Designing a nanobody against an AP2 domain-containing protein

The surface this nanobody came to cover was the end of a helix and the loop trailing from it, near the C-terminus of an AP2 domain-containing protein. All structures and outcomes here were computed predictions, untested by experiment.

Target sequence: MEKQNNRVSVYKGVGWHREQQKWRSSVSQSGVKYDCGYHDSEREAAKARDRKILALGLSKSLQILKPVE

Starting nanobody: QVQLQESGGGLVQAGGSLRLSCAASGRTSSILAMGWFRQAPGKEREFVATILLADDDTYYTDSVKGRFTISRDNAKNTVYLQMNSLKPDDTAVYYCAALTPSHRGIYKVSGYAYWGQGTQVTVSS

Structure prediction before any mutation:
């Protein structure tokens, strides 16, 4: 089975990792890059990035874990 | 705009258990997380546990891991703190708190916009 090439996500900080064949996410603030892990879907990777933002109190926008309204 | 009401505090012997409840009312649709802080006499209010309402992911301070469990009602307006294997060092006023998008930092008092009045937990030896 051939590995898929680079894939583009609609979510900020989410990218396709070719070797792992998974979505990887990260968030940067003040020159520090925080790894948010590898995930089976773009949405899960974006959610993990949101969790990191909330856990560390970063001033970046949330993409998934936003209020319904 | 959000009111939080704690209940379930009391006096318990070391090794015992208590279950705290926190009911949220008002404009609850803006709440991202609900959690518990505690304040012992002469100390600063400190983080205990928080649950994210979107996916039930949980966070705990190290000293309560394995002993305390945070959970919530399917209605998403009530959270619980099950406290097992209680120690005298757990004696404190426990506060329910709610985090909104305009305030951040799960582990920090400043990250929570709404607070309850507190419920006393006293663990005797």
């Amino acid at each position: 089975m051939e590995k898929q090439n680079n894939r583009v996500s609609v979510y900020k900080g989410v990218g396709w990792h070719r070797e792992q064949q998974k979505w990887r996410s990260s968030v940067s603030q003040s020159g520090v890059k925080y790894d948010c892990g590898y995930h089976d879907s773009e949405r899960e990777a974006a959610k993990a990035r949101d969790r990191k933002i909330l856990a560390l109190g970063l001033s970046k926008s949330l993409q998934i874990l936003k209020p319904v309204e | 705009q959000v009111q939080l009401q704690e209940s379930g505090g009391g006096l318990v012997q070391a090794g015992g258990s208590l279950r705290l409840s926190c009911a949220a009312s008002g404009r609850t649709s803006s709440i991202l997380a609900m959690g518990w802080f505690r304040q012992a006499p002469g100390k600063e209010r400190e983080f205990v546990a928080t649950i994210l309402l979107a996916d039930d992911d949980t966070y705990y301070t190290d000293s309560v891991k394995g002993r305390f469990t945070i959970s919530r009602d399917n209605a998403k307006n009530t959270v619980y703190l099950q406290m097992n294997s209680l120690k005298p060092d757990d004696t404190a006023v426990y506060y329910c708190a709610a985090l909104t998008p305009s305030h951040r930092g799960i582990y920090k008092v400043s990250g929570y916009a709404y607070w309850g009045q507190g419920t006393q937990v006293t663990v005797s030896s």

Numbering runs sequentially along each chain, without an antibody scheme. Every substitution was in one of the nanobody's binding loops, CDR1, CDR2 or CDR3. Each mutant was built from and compared with the best design so far, called the reference. The first reference was the starting nanobody, which had no reliable modelled position on the target.

1. Leu32→Met changed a CDR1 residue whose contacts were still unknown. Predicted binding deteriorated versus the reference. Methionine is a more flexible hydrophobe than leucine, but the mutant did not dock convincingly either, so no contact explained the drop.

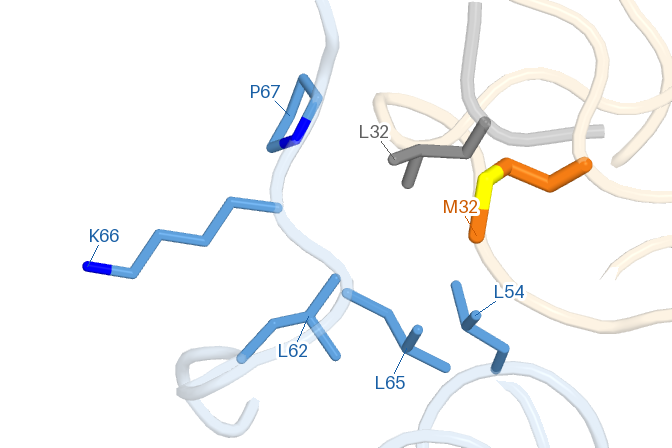
Leu32→Met by target Leu54, Leu62 and Pro67, with the old side chain gray, the new one orange and target residues blue. Each close-up shows one of several predicted models, with close polar atoms joined by dashes; the text goes by what most predictions agree on, which may be fewer bonds.

2. Leu32→Phe + Leu52→Val + Pro101→Asp altered one residue in each CDR, none with an established partner. Predicted affinity for this mutant went down. Its placement stayed uncertain, and the effects of the added ring, the shortened hydrophobe and the new charge could not be separated.

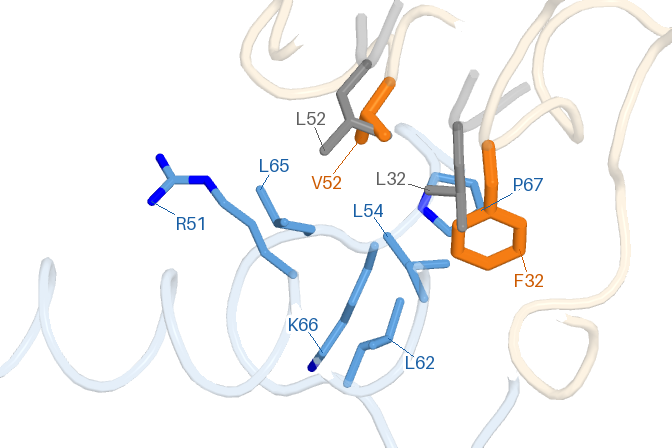
Leu32→Phe + Leu52→Val with target Arg51, Leu54, Leu62 and Pro67.

3. Let's talk about Leu52→His + Tyr107→Glu, at CDR2 and CDR3 positions with no assignable contacts yet. The pair hurt predicted binding. Both substitutions made the loops more polar, but without a trustworthy complex I could not tell whether that mattered.

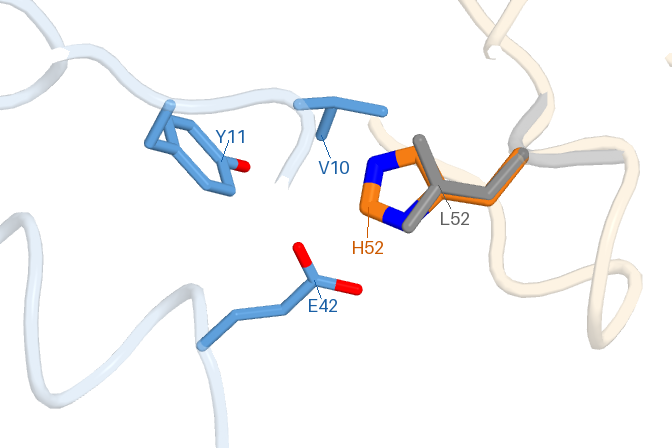
Leu52→His by target Val10, Tyr11 and Glu42, with the old binder laid onto the new pose.

4. Leu32→Arg put a positive charge in place of the CDR1 leucine, whose partners remained unknown. The mutant's computed affinity was seemingly lower than the reference's. Again no dependable binding mode emerged to explain it.

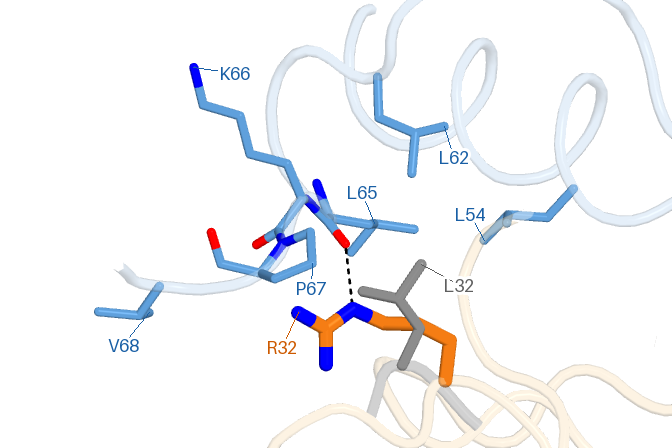
Leu32→Arg near target Leu62, Lys66, Pro67 and Val68.

5. Ile106→Val trimmed one carbon from a CDR3 residue with no defined contacts. Against the reference, it likely tied on predicted binding and was not kept. Still, Val106 lay against target Leu54 and formed a backbone-to-backbone hydrogen bond with it, a first hint of where CDR3 could sit.

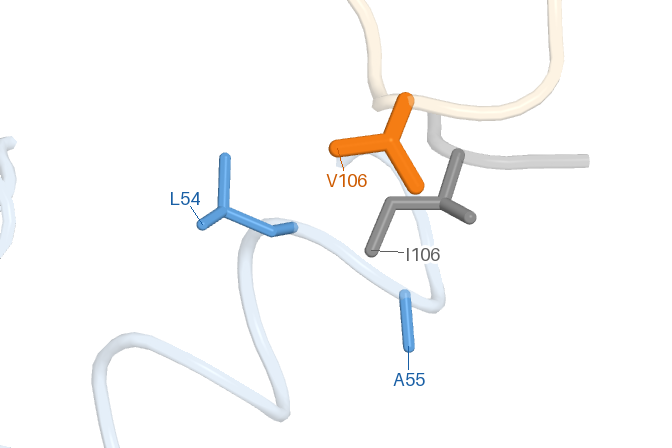
Ile106→Val beside target Leu54 and Ala55.

6. Asp57→Tyr replaced a CDR2 acid, also without known partners, with an aromatic ring. With it in place, predicted binding was much stronger, and this mutant became the reference. Tyr57 packed against target Arg51 in a now well-defined complex. Arginine offers a flat charged group and a hydrocarbon stem, both good surfaces for a ring, which may have helped settle the nanobody.

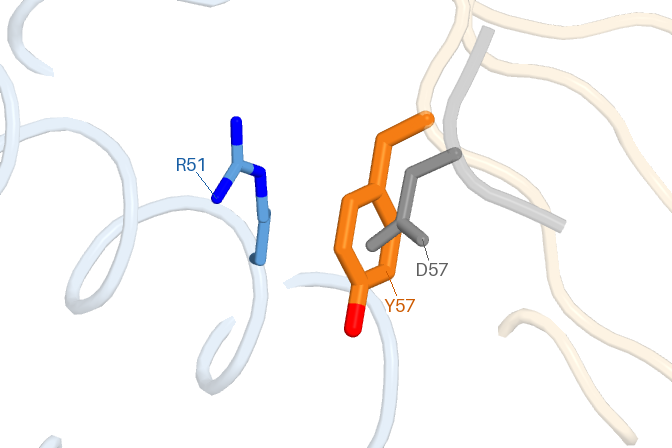
Asp57→Tyr next to target Arg51.

7. Ser30→Gly + Asp55→Tyr changed a CDR1 serine that only grazed target Pro67, and a CDR2 aspartate that formed a salt bridge with target Arg51 and rested on target Leu65. Predicted binding deteriorated. Tyr55 hydrogen-bonded to target Arg43 and packed on target Lys47 and Leu65, which Tyr57 now reached too. However, the salt bridge was gone, as was a hydrogen bond from nanobody Tyr59 to the Arg51 backbone. The lost charge pair was a plausible cause, though Gly30, still skimming Pro67, could have contributed.

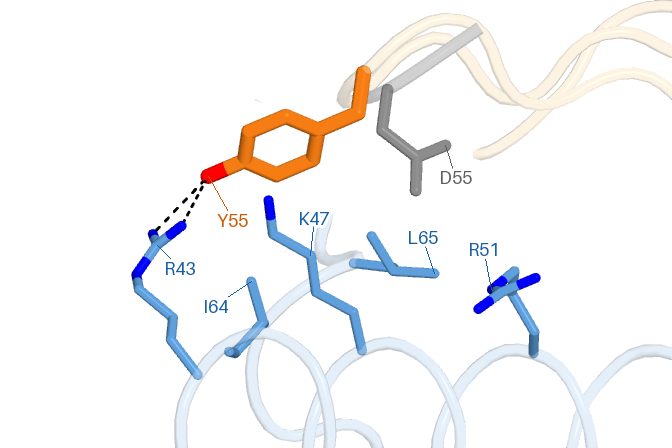
Asp55→Tyr among target Arg43, Lys47, Arg51 and Leu65.

8. Tyr57→Glu exchanged the ring lying on target Arg51 for an acid. Predicted affinity went down. Glu57 still touched Arg51 but made no salt bridge, and the nanobody's Tyr59 hydrogen bond disappeared, although Arg104 gained contact with target Leu54. Together with the original aspartate, this suggested that a ring was worth more here than an opposite charge.

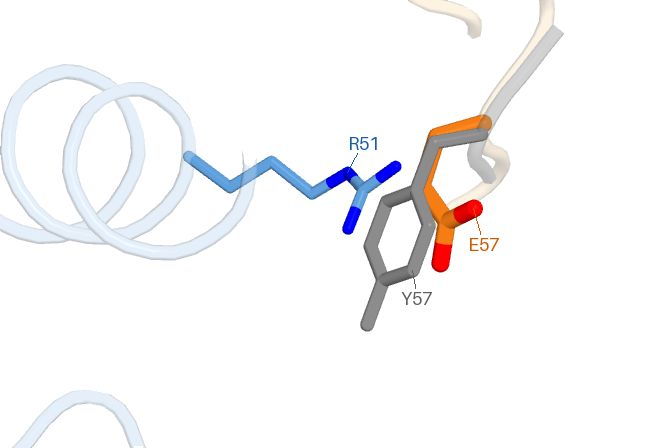
Tyr57→Glu next to target Arg51.

9. Now for Tyr57→Arg, which replaced that same ring against target Arg51 with a base. It hurt predicted binding. Arg57 kept the contact but brought two positive charges close together, and the Tyr59 hydrogen bond was again missing. Repulsion may have played a part, but since either charge fell short, losing the ring was the simpler explanation.

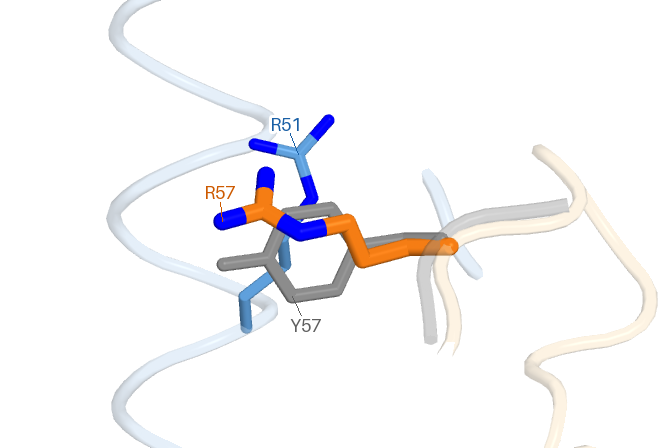
Tyr57→Arg next to target Arg51.

10. Leu52→Ile + Arg104→Leu + Ile106→Leu touched CDR2 and CDR3. Leu52 had packed on target Leu54. Arg104 had lain on target Ile53 and Gly57 and hydrogen-bonded to the backbone of target Leu58 and Lys60. Ile106 had covered target Leu54 and Ala55, with a backbone hydrogen bond to the former. Computed affinity was seemingly higher, and all three were carried forward. Ile52 now reached target Arg51 as well, and Leu106 added a backbone hydrogen bond to target Ala55. Leu104 kept only the contact with target Gly57, and the Tyr59 bond was lost, so those hydrogen bonds looked dispensable. A closer fit around the nonpolar helix end may have outweighed them, though no single substitution could be credited.

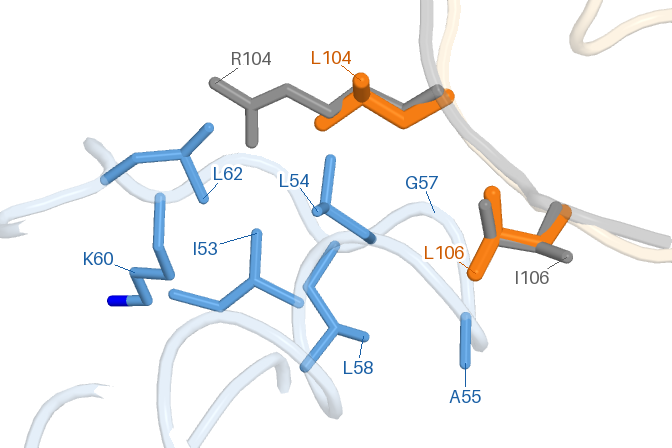
Arg104→Leu + Ile106→Leu along target Ile53, Leu54, Ala55, Gly57, Leu58 and Lys60.

11. Leu99→Met + His103→Asn changed two CDR3 residues, the first just brushing target Leu54 and the second making no lasting contact. Against the reference, the pair likely won on predicted binding, and both were kept. Met99 and Asn103 were no more engaged than their predecessors, so the contacts did not explain the gain. An effect on loop shape was one possibility.

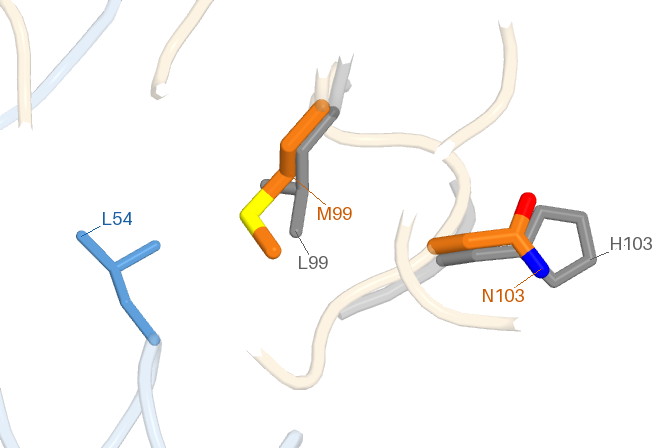
Leu99→Met + His103→Asn, shown with target Leu54.

12. Leu32→Arg + Tyr57→Arg + Leu106→Ile involved all three loops. Leu32 had nestled against target Leu62, Lys66 and Pro67, Tyr57 against target Arg51, and Leu106 against target Leu54 and Ala55, bonding to both backbones. With these in place, predicted binding was much weaker. The nanobody no longer had a credible docking position. Each arginine had already lost on its own, and adding positive charges near the target's Lys66 and Arg51 probably suited this surface poorly.

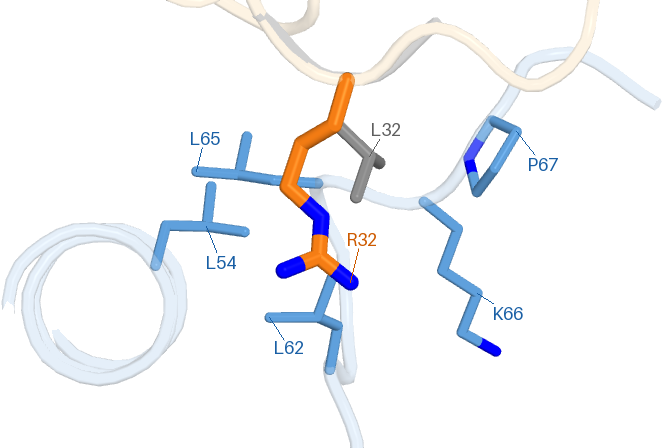
Leu32→Arg by target Leu62, Lys66 and Pro67, with the mutant laid onto the earlier design's pose.

13. Leu106→Met swapped the CDR3 residue that packed on target Leu54 and Ala55 and hydrogen-bonded to their backbones. Predicted binding held steady, and the reference stayed. Met106 preserved all those interactions. Backbone bonds need no particular side chain, which may be why this hydrophobic exchange, like the earlier valine, changed little.

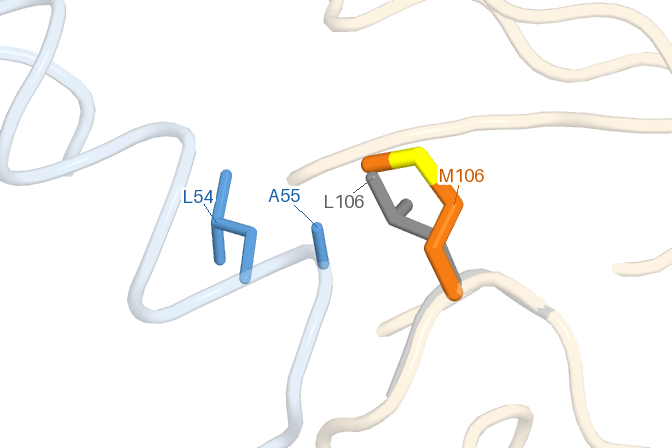
Leu106→Met beside target Leu54 and Ala55.

14. Asp56→Gly + Tyr57→Glu + Asn103→Gly replaced the tyrosine on target Arg51 and two residues with no persistent contacts. Predicted affinity went down. Glu57 stayed against Arg51, while neither glycine engaged the target. The glutamate had already been unfavorable alone, making it the main suspect, though the glycines might also have loosened their loops.

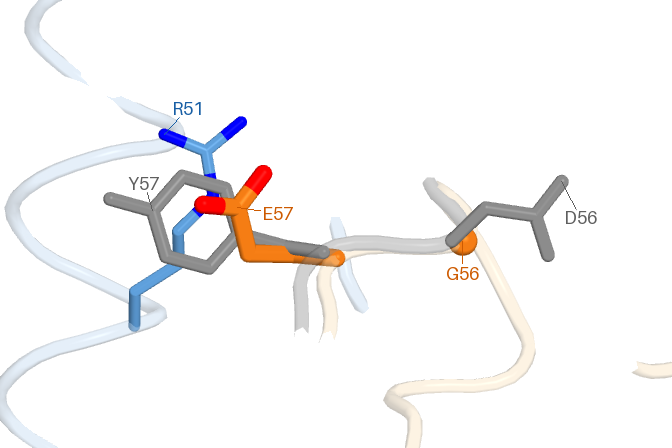
Asp56→Gly + Tyr57→Glu near target Arg51.

15. Consider Leu104→Tyr, at a CDR3 residue that by now rested on target Leu54 and Gly57. It left predicted binding about the same and was not adopted. Tyr104 retained both partners and spread onto target Ile53 and Leu62. The position apparently had room for a ring, but touching more of the target brought no evident benefit.

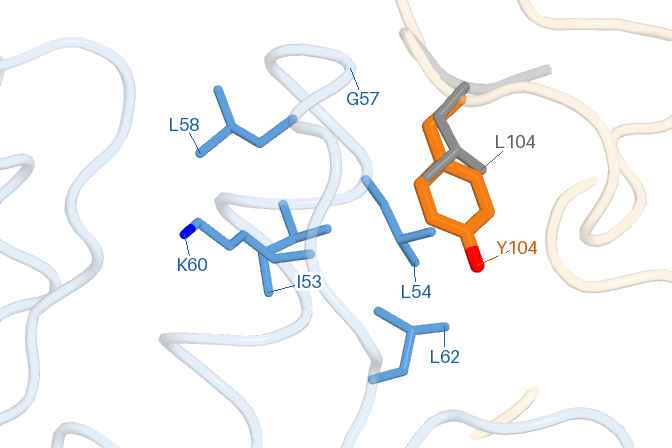
Leu104→Tyr among target Ile53, Leu54, Gly57 and Leu62.

16. Ser29→Asn + Ser30→Thr + Leu32→Phe reworked CDR1. Ser29 had only skimmed the target's tail from Pro67 to Glu69, Ser30 had grazed Pro67, and Leu32 had packed on target Leu62, Lys66 and Pro67. Computed affinity was seemingly lower. Asn29 and Thr30 remained marginal, while Phe32 traded target Lys66 for Leu54. That shift was the likeliest culprit, although this mutant did not isolate it.

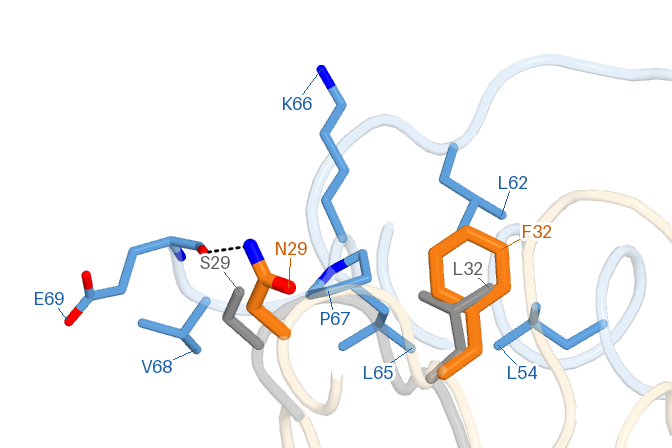
Ser29→Asn + Leu32→Phe by target Leu54, Leu62, Lys66, Pro67, Val68 and Glu69.

17. Gly105→Phe added a large side chain where CDR3 made a backbone-to-backbone hydrogen bond with target Leu54. Against the reference, it likely lost on predicted binding by a wide margin. Phe105 lay on target Gly57, but its backbone bond vanished, along with the one from Leu106 to target Ala55. Leu104 moved from target Gly57 to Leu62, and Ile52 from target Arg51 to Leu65. Even the return of the Tyr59 hydrogen bond did not compensate. Glycine probably allowed a close approach to the helix end that a bulky residue prevented.

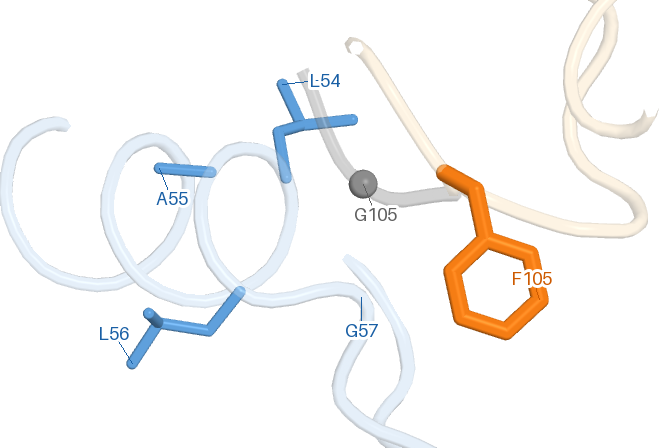
Gly105→Phe by target Leu54, Ala55, Leu56 and Gly57.

18. Ala54→Ile + Tyr57→Ile changed two CDR2 residues, the alanine resting on target Leu65 and the tyrosine on target Arg51. With both in place, predicted binding was far weaker. Ile54 touched target Lys66 as well as Leu65, and Ile57 still met Arg51. Crowding at nanobody position 54, the missing ring at 57, or both could have been responsible.

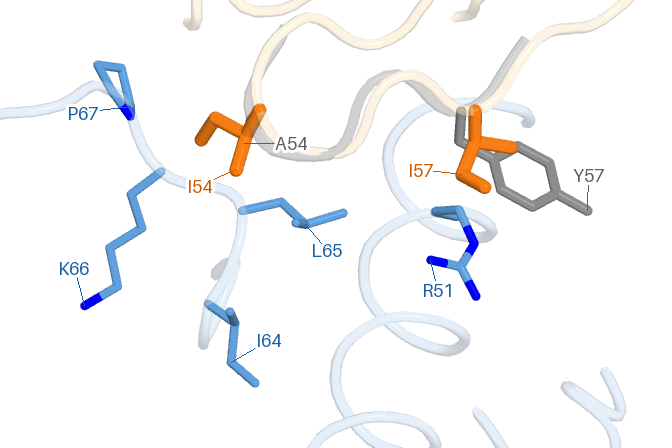
Ala54→Ile + Tyr57→Ile with target Arg51, Leu65 and Lys66.

19. Leu32→Phe, this time alone, enlarged the CDR1 residue seated against target Leu62, Lys66 and Pro67. Predicted binding deteriorated sharply. Phe32 kept Leu62 and Pro67 but again exchanged target Lys66 for Leu54. The rigid ring presumably fitted this niche less well than leucine. The drop was larger than in mutant 16, for reasons the contacts did not reveal.

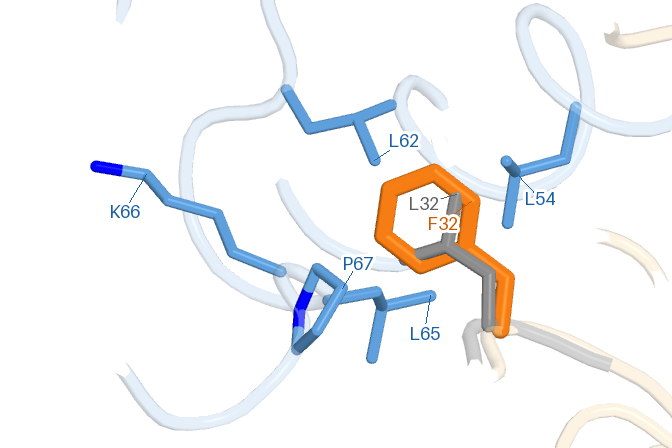
Leu32→Phe among target Leu54, Leu62, Lys66 and Pro67.

The best design overall was mutant 11, carrying Leu52→Ile + Asp57→Tyr + Leu99→Met + His103→Asn + Arg104→Leu + Ile106→Leu. Its predicted binding was far better than the starting nanobody's, and its interface was modelled with confidence.

Final nanobody: QVQLQESGGGLVQAGGSLRLSCAASGRTSSILAMGWFRQAPGKEREFVATIILADDYTYYTDSVKGRFTISRDNAKNTVYLQMNSLKPDDTAVYYCAAMTPSNLGLYKVSGYAYWGQGTQVTVSS

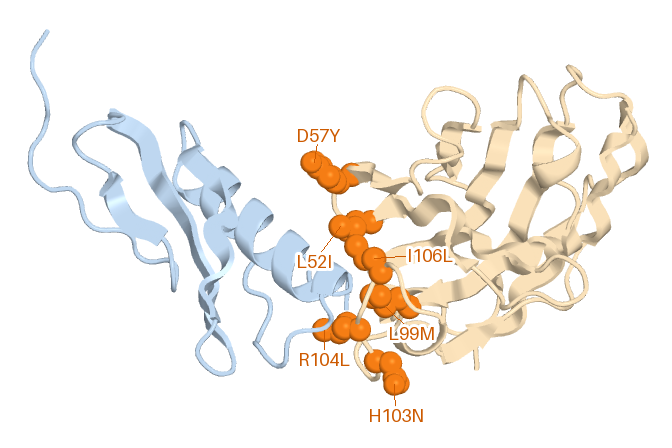
The whole final complex, with the target pale blue, the nanobody pale orange and side chains that differ from the start as orange spheres.

So what did this target want? At target Arg51, the predictions favored an aromatic ring from nanobody Tyr57, alongside a salt bridge from Asp55 and packing from Ile52, which also reached target Leu54. At the helix end, they favored a close-lying CDR3, with Gly105 bonding to the backbone of target Leu54, Leu106 bonding to both Leu54 and Ala55, and Tyr107 resting on that same alanine. Nanobody positions 104 and 106 were forgiving, accepting leucine or tyrosine at the first and leucine or methionine at the second.

Along the target's loop, the predictions favored modest hydrophobes: nanobody Leu32 against target Leu62, Lys66 and Pro67 and, less certainly, nanobody Ala54 against target Leu65. They argued against either charge at nanobody position 57, bulk at 105, and phenylalanine, methionine or arginine at 32. Extra contacts alone were a poor guide, and keeping the ring on Arg51 and the backbone bonds at the helix end appeared to matter more.